# Side-chain swaps in a minibinder against a dirigent protein

The target was a dirigent protein from Asteraceae.

Target sequence: MANLLSLFTLSLLTTMSLTIPAAGHFWKSVKNKPFKLGTAKLSRFQFYWHDIQSGSNPTTINIIKPPPRNTSSTTGFGIVNMIDDPLTDRPDNGSRMLGRAQGFYGLVSQEEYVLLMSMTFVFTTGRYSGSTLTVLGRNPVFQKVREMPVIGGTGLFRFARGYVHATTHTFNMQTRDAIVRYNVYVLHY

Starting binder sequence: DDDDDDDDSSIFLFVIEIDDNGKVKYYYERDGDTKFYKVNDKKGKKIMKKIFKEDKEFERIYRELRK

In silico complex, binder last:
């Protein structure tokens, strides 16, 4: 089995070598043609992201604490949490699972309570099951609507670009459990 | 039109496909079904207008793409 992978790799390299002179002519011909990515699609998702820190089955865990000094600030600057958060079609308990958001977020402001979100939406149902979209963005969570970029995707979202609008549905001040509505706007092929 | 606001549930996924001629096709995921359905133009436009009422940002994006 390991030798089959090696033979496949060697065969691919040999084929590339044999086509190098032809690749010059091929590349010239390809340069004169428009690059086609398929028919453009504008997709709009709406789902609820559940960040559960409390209880016996949290979806979010703290992995970096602030320095030993008490920051005393409400900003939480320096905290980092790892997440594996369900995405659902409605905000209610027991709602249908659509996928997960996996990644981490850190508290990145010394002055305000602001997250840097680094997370990938992994869809597990429907048309885009197995495809992903990745968000990397600044999230000032107490603003009514937060905009963050979709920096790319995989599978059916290759070459995707877009952004999200996040709106807090509920936030429990004691547990810090949150449910956030995400509207995701993606241009893709 | 009189009774068309009786369903306030959100739509998980709505897709607008735009071909090279600017012709638009509409798709969405049906409730309780994992299949991705194309809908006819009349139904697609009706769904899109309902989404525009709830999501003005999606309307803004669509209009920009159609310029």
């Amino acid at each position: 089995m390991a030798n089959l992978l090696s033979l496949f790799t060697l065969s691919l390299l040999t084929t590339m070598s044999l086509t190098i002179p032809a690749a010059g002519h091929f590349w010239k011909s390809v340069k004169n043609k428009p690059f086609k990515l398929g028919t453009a699609k504008l997709s709009r998702f709406q789902f609820y992201w559940h960040d559960i820190q409390s209880g016996s089955n949290p979806t979010t865990i703290n992995i970096i604490k602030p320095p030993p000094r008490n920051t005393s600030s409400t900003t939480g600057f320096g905290i980092v949490n790892m997440i594996d958060d369900p995405l659902t079609d409605r905000p209610d308990n027991g709602s249908r699972m659509l996928g997960r958001a996996q990644g981490f977020y850190g508290l990145v402001s010394q002055e305000e309570y602001v997250l840097l979100m680094s997370m990938t939406f992994v869809f597990t149902t429907g048309r885009y099951s197995g495809s992903t979209l990745t968000v990397l963005g600044r999230n000032p969570v107490f603003q009514k609507v937060r905009e963050m970029p979709v920096i790319g995707g995989t599978g059916l979202f290759r070459f995707a670009r877009g952004y999200v609008h996040a709106t807090t549905h509920t936030f429990n001040m004691q547990t810090r459990d949150a449910i956030v509505r995400y509207n995701v706007y993606v241009l893709h092929y | 039109d009189d009774d068309d606001d009786d369903d306030d549930s959100s739509i998980f996924l709505f897709v607008i496909e735009i071909d090279d001629n600017g012709k638009v096709k509409y798709y969405y995921e049906r409730d309780g079904d994992t299949k991705f359905y194309k809908v006819n133009d009349k139904k697609g436009k009706k769904i899109m207008k309902k989404i525009f009422k709830e999501d003005k940002e999606f309307e803004r994006i669509y209009r920009e793409l159609r310029k």

All structures and outcomes were computed rather than measured, with each effect judged by comparing predicted interfaces.

## The binder's loop at target Arg127 and its first helix

For F36Y, predicted binding to the target was steady. Binder Phe36 rested against target Arg127, and tyrosine did the same, suggesting that either ring suited this spot. The starting sequence remained the best design so far.

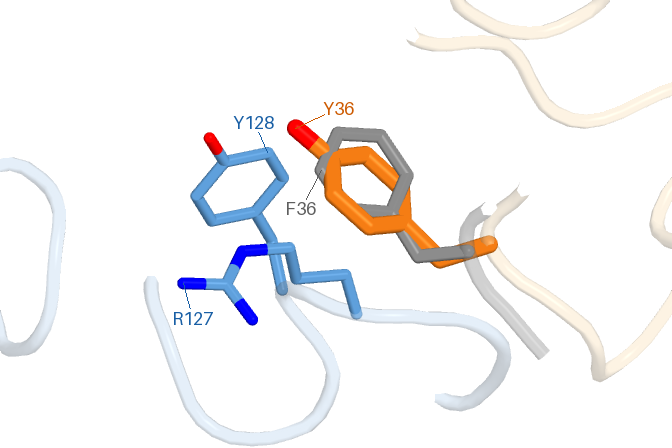
F36Y beside target Arg127 and Tyr128, with the old side chain gray, the new one orange and target residues blue. These views use one predicted model apiece and draw its polar contacts as dashes; the discussion ignores those that don't recur across predictions.

With K50R, the modelled association seemed to improve. Neither lysine nor arginine at this position in the binder's first helix kept a lasting contact with the target. Binder Asp55 newly packed against target Arg44, but the contacts offered no direct explanation for the gain. K50R was carried forward into the best design so far.

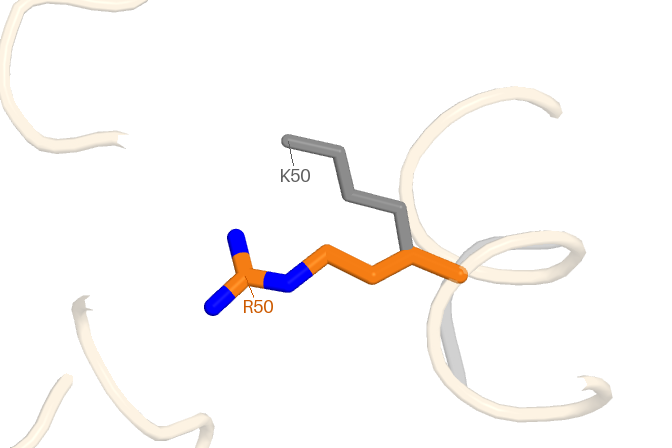
K50R, with no target residue near enough to be drawn.

## The binder's loops and strands

Due to L13N and D55R together, the predicted interaction was severely undermined. In the binder's first strand, Leu13 had lain against target Phe45 and Tyr128, whereas asparagine reached only Phe45. Binder Asp55, in the loop between the helices, had formed a salt bridge with target Arg44 and hydrogen bonds with target Asn183 and Tyr185. Arginine kept none of these, and the binder shifted on the target. This variant alone could not separate the swaps.

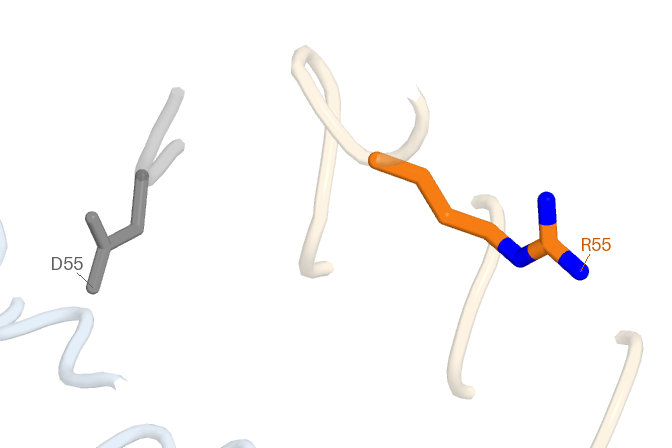
D55R, with the old binder laid onto the new pose and no target residue close enough to show.

The modelled interface after D55R alone was plausibly far less stable. The salt bridge and hydrogen bonds of binder Asp55 vanished again, and binder Glu57 lost its hold on target Tyr163. A short, negative side chain probably fitted beside target Arg44 in a way that a long, positive one could not.

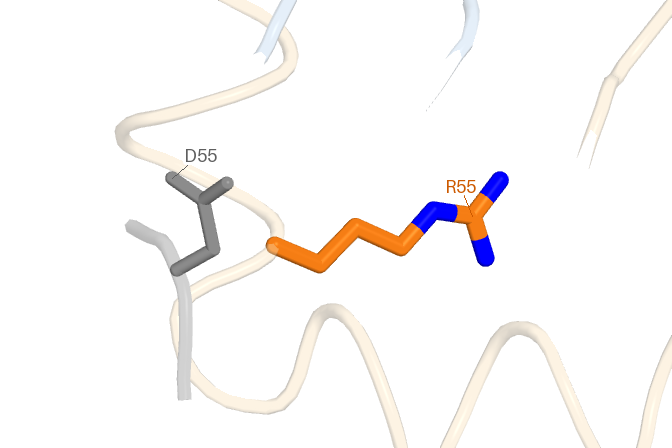
D55R alone, with the old binder overlaid on the new pose and no target residue within drawing range.

Next to the best design so far, the S9N variant was predicted to bind about equally well. Binder Ser9, in a loop, had no consistent partner, and asparagine only grazed target Arg90. Exchanging small polar residues at this margin seemed to matter little, and the swap was not kept.

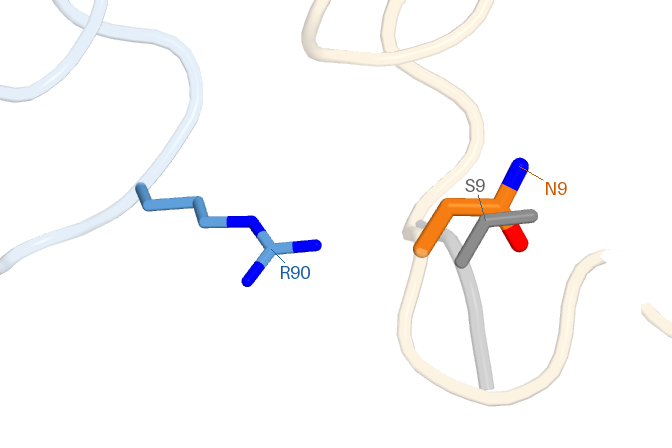
S9N near target Arg90.

For K23N with D55R, predicted binding was much lower. Position 23, in the binder's second strand, had no stable target contact before or after. Binder Arg55 again lacked the aspartate's polar network, and the pose moved, bringing binder Phe52 against target Leu42, Arg44 and Tyr185. D55R had caused a large drop by itself, so little could be learned about K23N.

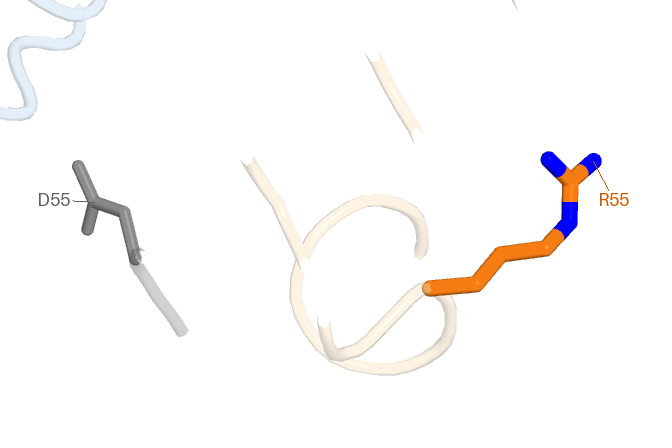
D55R in the variant with K23N, the old binder superposed on the new pose and no target residue near enough to draw.

With L13N alone, the computed association seemed to deteriorate. Binder Asn13 still met target Phe45 but no longer reached Tyr128, and binder Ile51 and Asp55 stopped packing against target Arg44. A polar amide was probably a poorer partner than leucine for this aromatic patch.

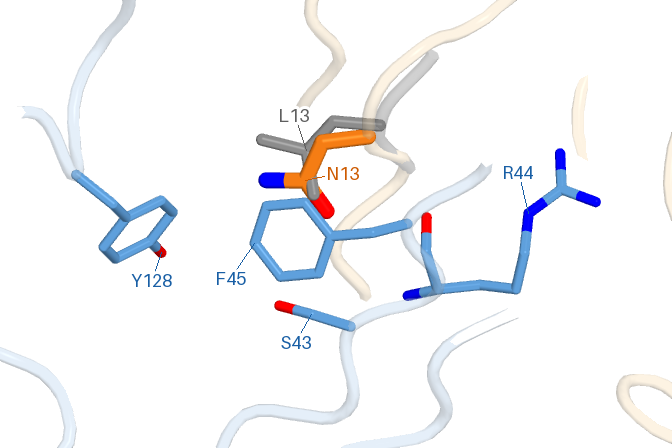
L13N among target Ser43, Arg44, Phe45 and Tyr128.

## The binder's loop facing target Arg96 and Arg127

Due to F36E, the modelled interaction was undermined. Glutamate lost the contact that binder Phe36 had made with target Arg127, although binder Tyr27 now leaned on that arginine. Since tyrosine had been tolerated at position 36, a flat ring apparently served better there than an opposite charge.

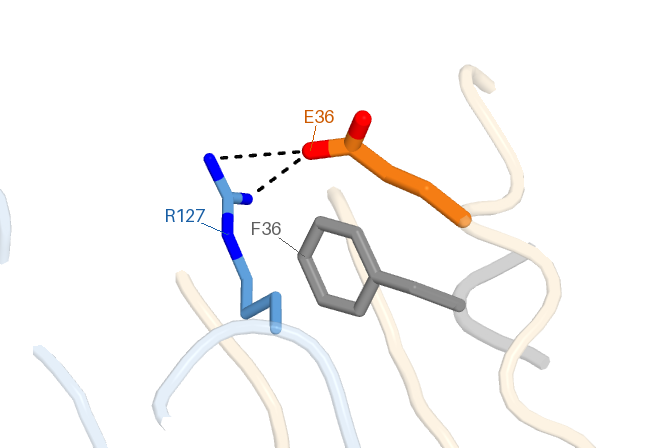
F36E beside target Arg127.

The predicted interface after D33E was plausibly less stable. Binder Asp33 had brushed target Arg96, while glutamate found no lasting partner, and nearby binder Asp31 stopped packing against target Asp89. With the charge unchanged, the extra length may have unsettled the loop, though such faint contacts explained little.

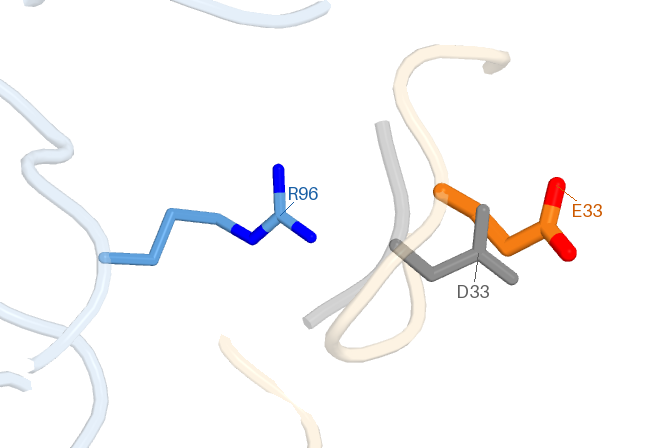
D33E near target Arg96.

## The paired strand and its surroundings

Next to the best design so far, the F14E variant was predicted to bind far worse. Binder Phe14 belonged to the strand that paired with the target, its backbone hydrogen-bonded to that of target Arg44. Glutamate kept this bond and even added packing against the arginine, so its own contacts did not explain the loss. The phenyl ring may have supported the binder's fold.

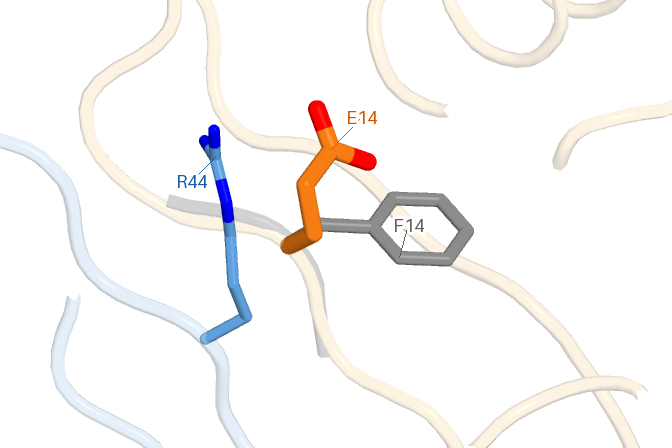
F14E beside target Arg44.

For F12L with F14N, computed binding was much lower. Binder Phe12 had nestled against target Phe45, Phe47 and Leu98, of which leucine retained only Leu98. Binder Asn14 gained packing against target Arg44, and both positions kept their backbone pairing. The result fitted a need for a hydrophobic residue at position 14, but neither swap was tested alone.

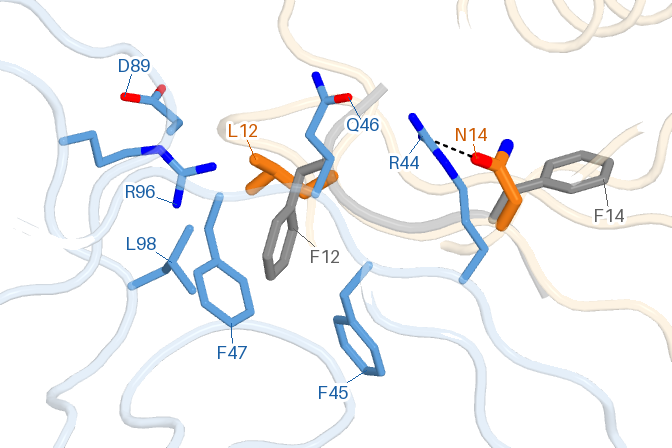
F12L and F14N with target Arg44, Phe45, Gln46, Phe47 and Leu98.

With I18V and E29K, the modelled association seemed to deteriorate sharply. Valine preserved the backbone hydrogen bond between binder Ile18 and target Ala40. In the binder's second strand, Glu29 had accepted a hydrogen bond from the backbone of target Arg127; lysine lost it and sat near positive target Arg96. Repulsion was a possible cause, though the smaller valine could also have contributed.

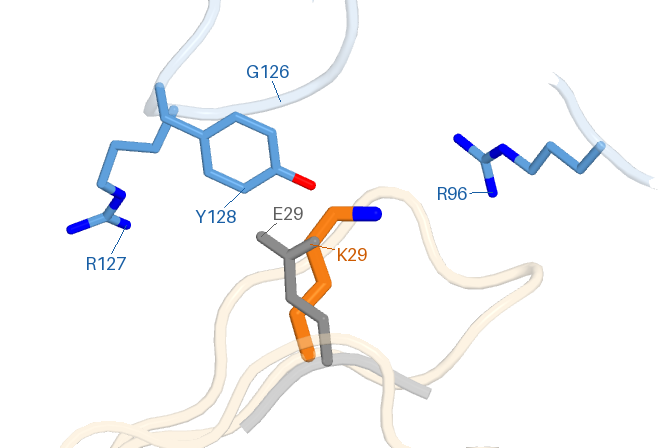
E29K with target Arg96, Gly126, Arg127 and Tyr128.

Due to L13R and L65R, the predicted interaction was undermined. Binder Arg13 kept leucine's contacts with target Phe45 and Tyr128 and added a hydrogen bond to the backbone of target Thr125. In the binder's second helix, Arg65 still touched target Leu187 but lost Leu42. Binder Glu54 also took over the salt bridge to target Arg44 from Asp55. Placing charges against nonpolar surfaces may have been costly at either site.

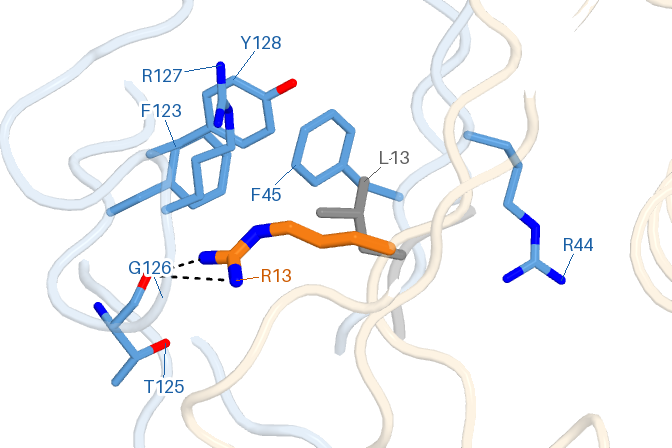
L13R with target Phe45, Thr125, Tyr128 and their neighbours.

The modelled interface after F12K and L13V was plausibly as stable as before. Binder Lys12 kept the backbone pairing with target Gln46 and the packing against Leu98, but gave up target Phe45 and Phe47. Binder Val13 held target Phe45 without reaching Tyr128. In this combination, neither the ring at position 12 nor the Tyr128 contact appeared essential, hinting that the trouble with L13N lay in polarity or a weaker preference for strands. The pair was not kept.

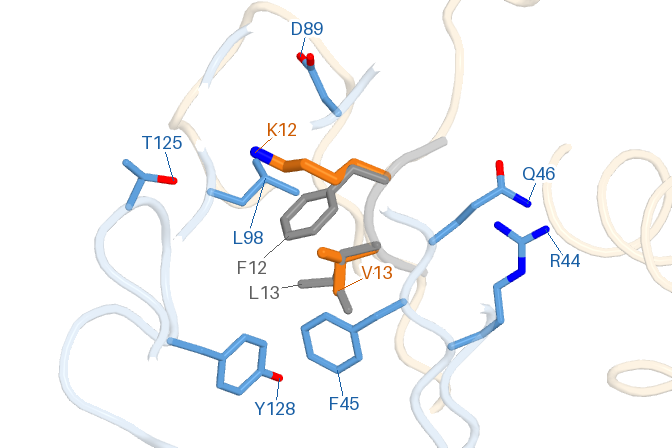
F12K and L13V with target Phe45, Gln46, Leu98 and Tyr128.

## Charged positions along the binder's strands and loop

Next to the best design so far, the variant with E29K alone was predicted to bind worse. Binder Lys29 only skimmed target Thr125 and Gly126, and the hydrogen bond to the backbone of target Arg127 was gone. Lysine cannot accept that bond, which probably mattered. The drop was smaller than with I18V included, suggesting that valine had added a cost there.

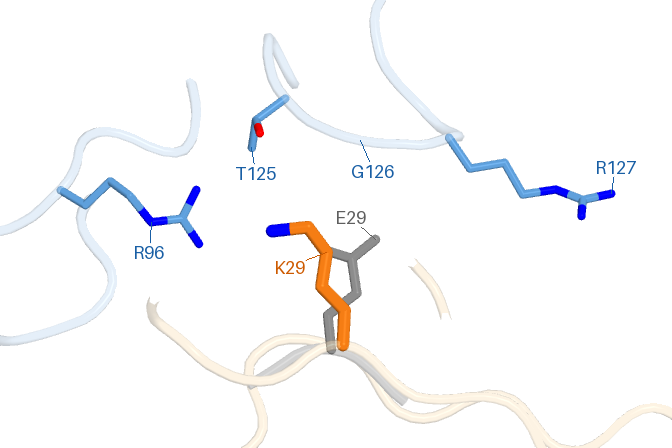
E29K near target Arg96, Thr125, Gly126 and Arg127.

For S10A with E17K, predicted binding was lower. Binder loop residue Ser10 had grazed target Arg90, and alanine lightly touched both it and target Asp89. In the binder's first strand, Lys17 lay against target Thr39 and Lys41 just as glutamate had. A positive charge beside that lysine may have been unfavorable, but the swaps were not separated.

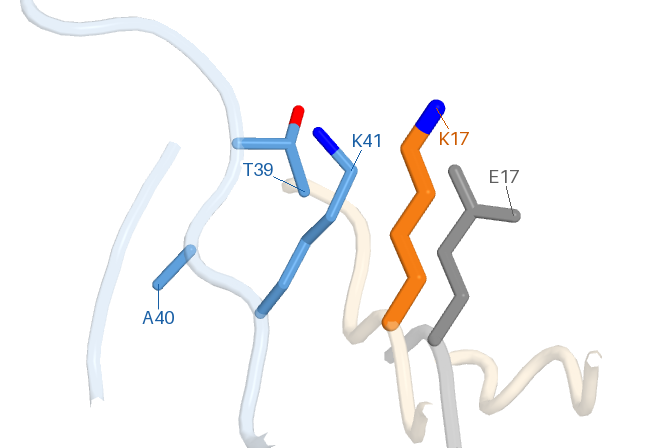
E17K beside target Thr39, Ala40 and Lys41.

With E17R and E29Y, the computed association seemed to deteriorate. Binder Arg17 stayed against target Thr39 and Lys41. Binder Tyr29 exchanged glutamate's bond to the backbone of target Arg127 for packing and hydrogen bonds with target Thr125 and Gly126. The lost bond, the positive charge at position 17, or both may have outweighed these additions.

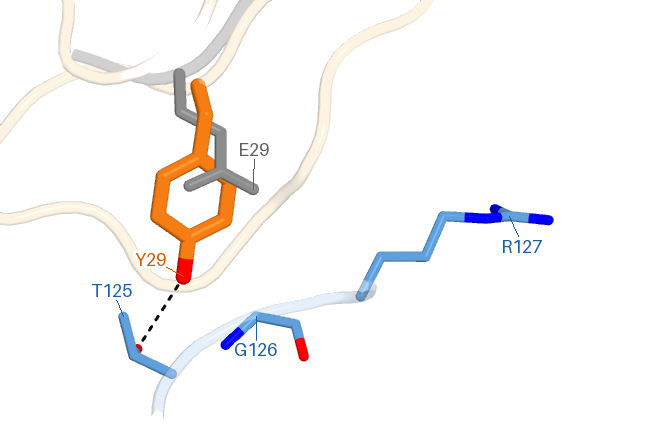
E29Y with target Thr125, Gly126 and Arg127.

Due to D31G and G32Y, the predicted interaction was reinforced. Binder loop residue Asp31 had formed a salt bridge with target Arg90, but had also pressed against negative target Asp89. Glycine dropped both contacts and hydrogen-bonded through its backbone to target Arg96. Binder Tyr32 lost the backbone bond that Gly32 had made to target Asp89, and only brushed that residue and target Arg96. Relieved repulsion or a reshaped loop could explain the gain, though neither swap could be credited alone. Both were carried forward.

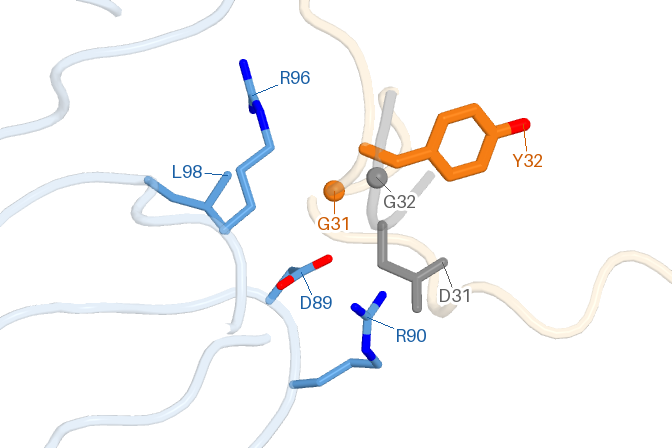
D31G and G32Y with target Asp89, Arg90, Arg96 and Leu98.

## The whole interface

The best design overall carried D31G, G32Y and K50R. It was predicted to bind better than the start, with a confidently modelled interface.

Final binder sequence: DDDDDDDDSSIFLFVIEIDDNGKVKYYYERGYDTKFYKVNDKKGKKIMKRIFKEDKEFERIYRELRK

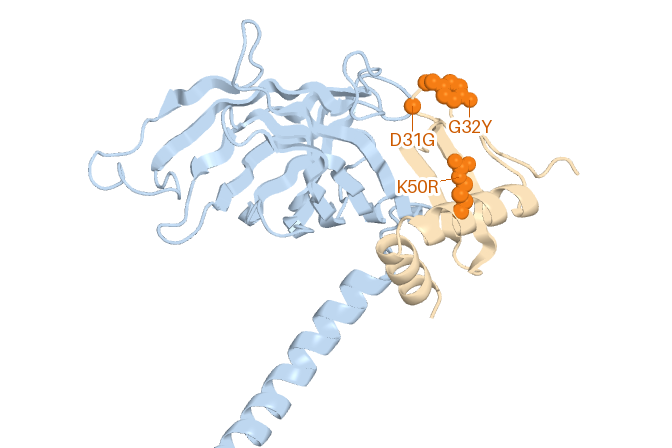
The final complex, with the target pale blue, the binder pale orange and the side chains that differ from the start as orange spheres.

The predictions favored a binder strand pairing through positions 12, 14, 16 and 18 with the backbone of target Gln46, Arg44, Leu42 and Ala40. Along it, they preferred phenylalanine to polar residues at 14, a nonpolar side chain at 13 and, less certainly, glutamate at 17 and isoleucine at 18. Elsewhere on the binder, they favored Asp55 facing target Arg44, Asn183 and Tyr185, with Glu29 and an aromatic residue at 36 meeting target Arg127. Hydrophobic binder Phe58, Ile61 and Leu65 covered the surface around target Leu42. Binder Arg50 and the Gly31–Tyr32 pair also helped, with aspartate preferred to glutamate at 33.

The clearest swaps to avoid were arginine at 55 and glutamate at 14, followed by asparagine at 13, lysine at 29 and glutamate at 36. Added contacts alone were no reliable sign of better predicted binding.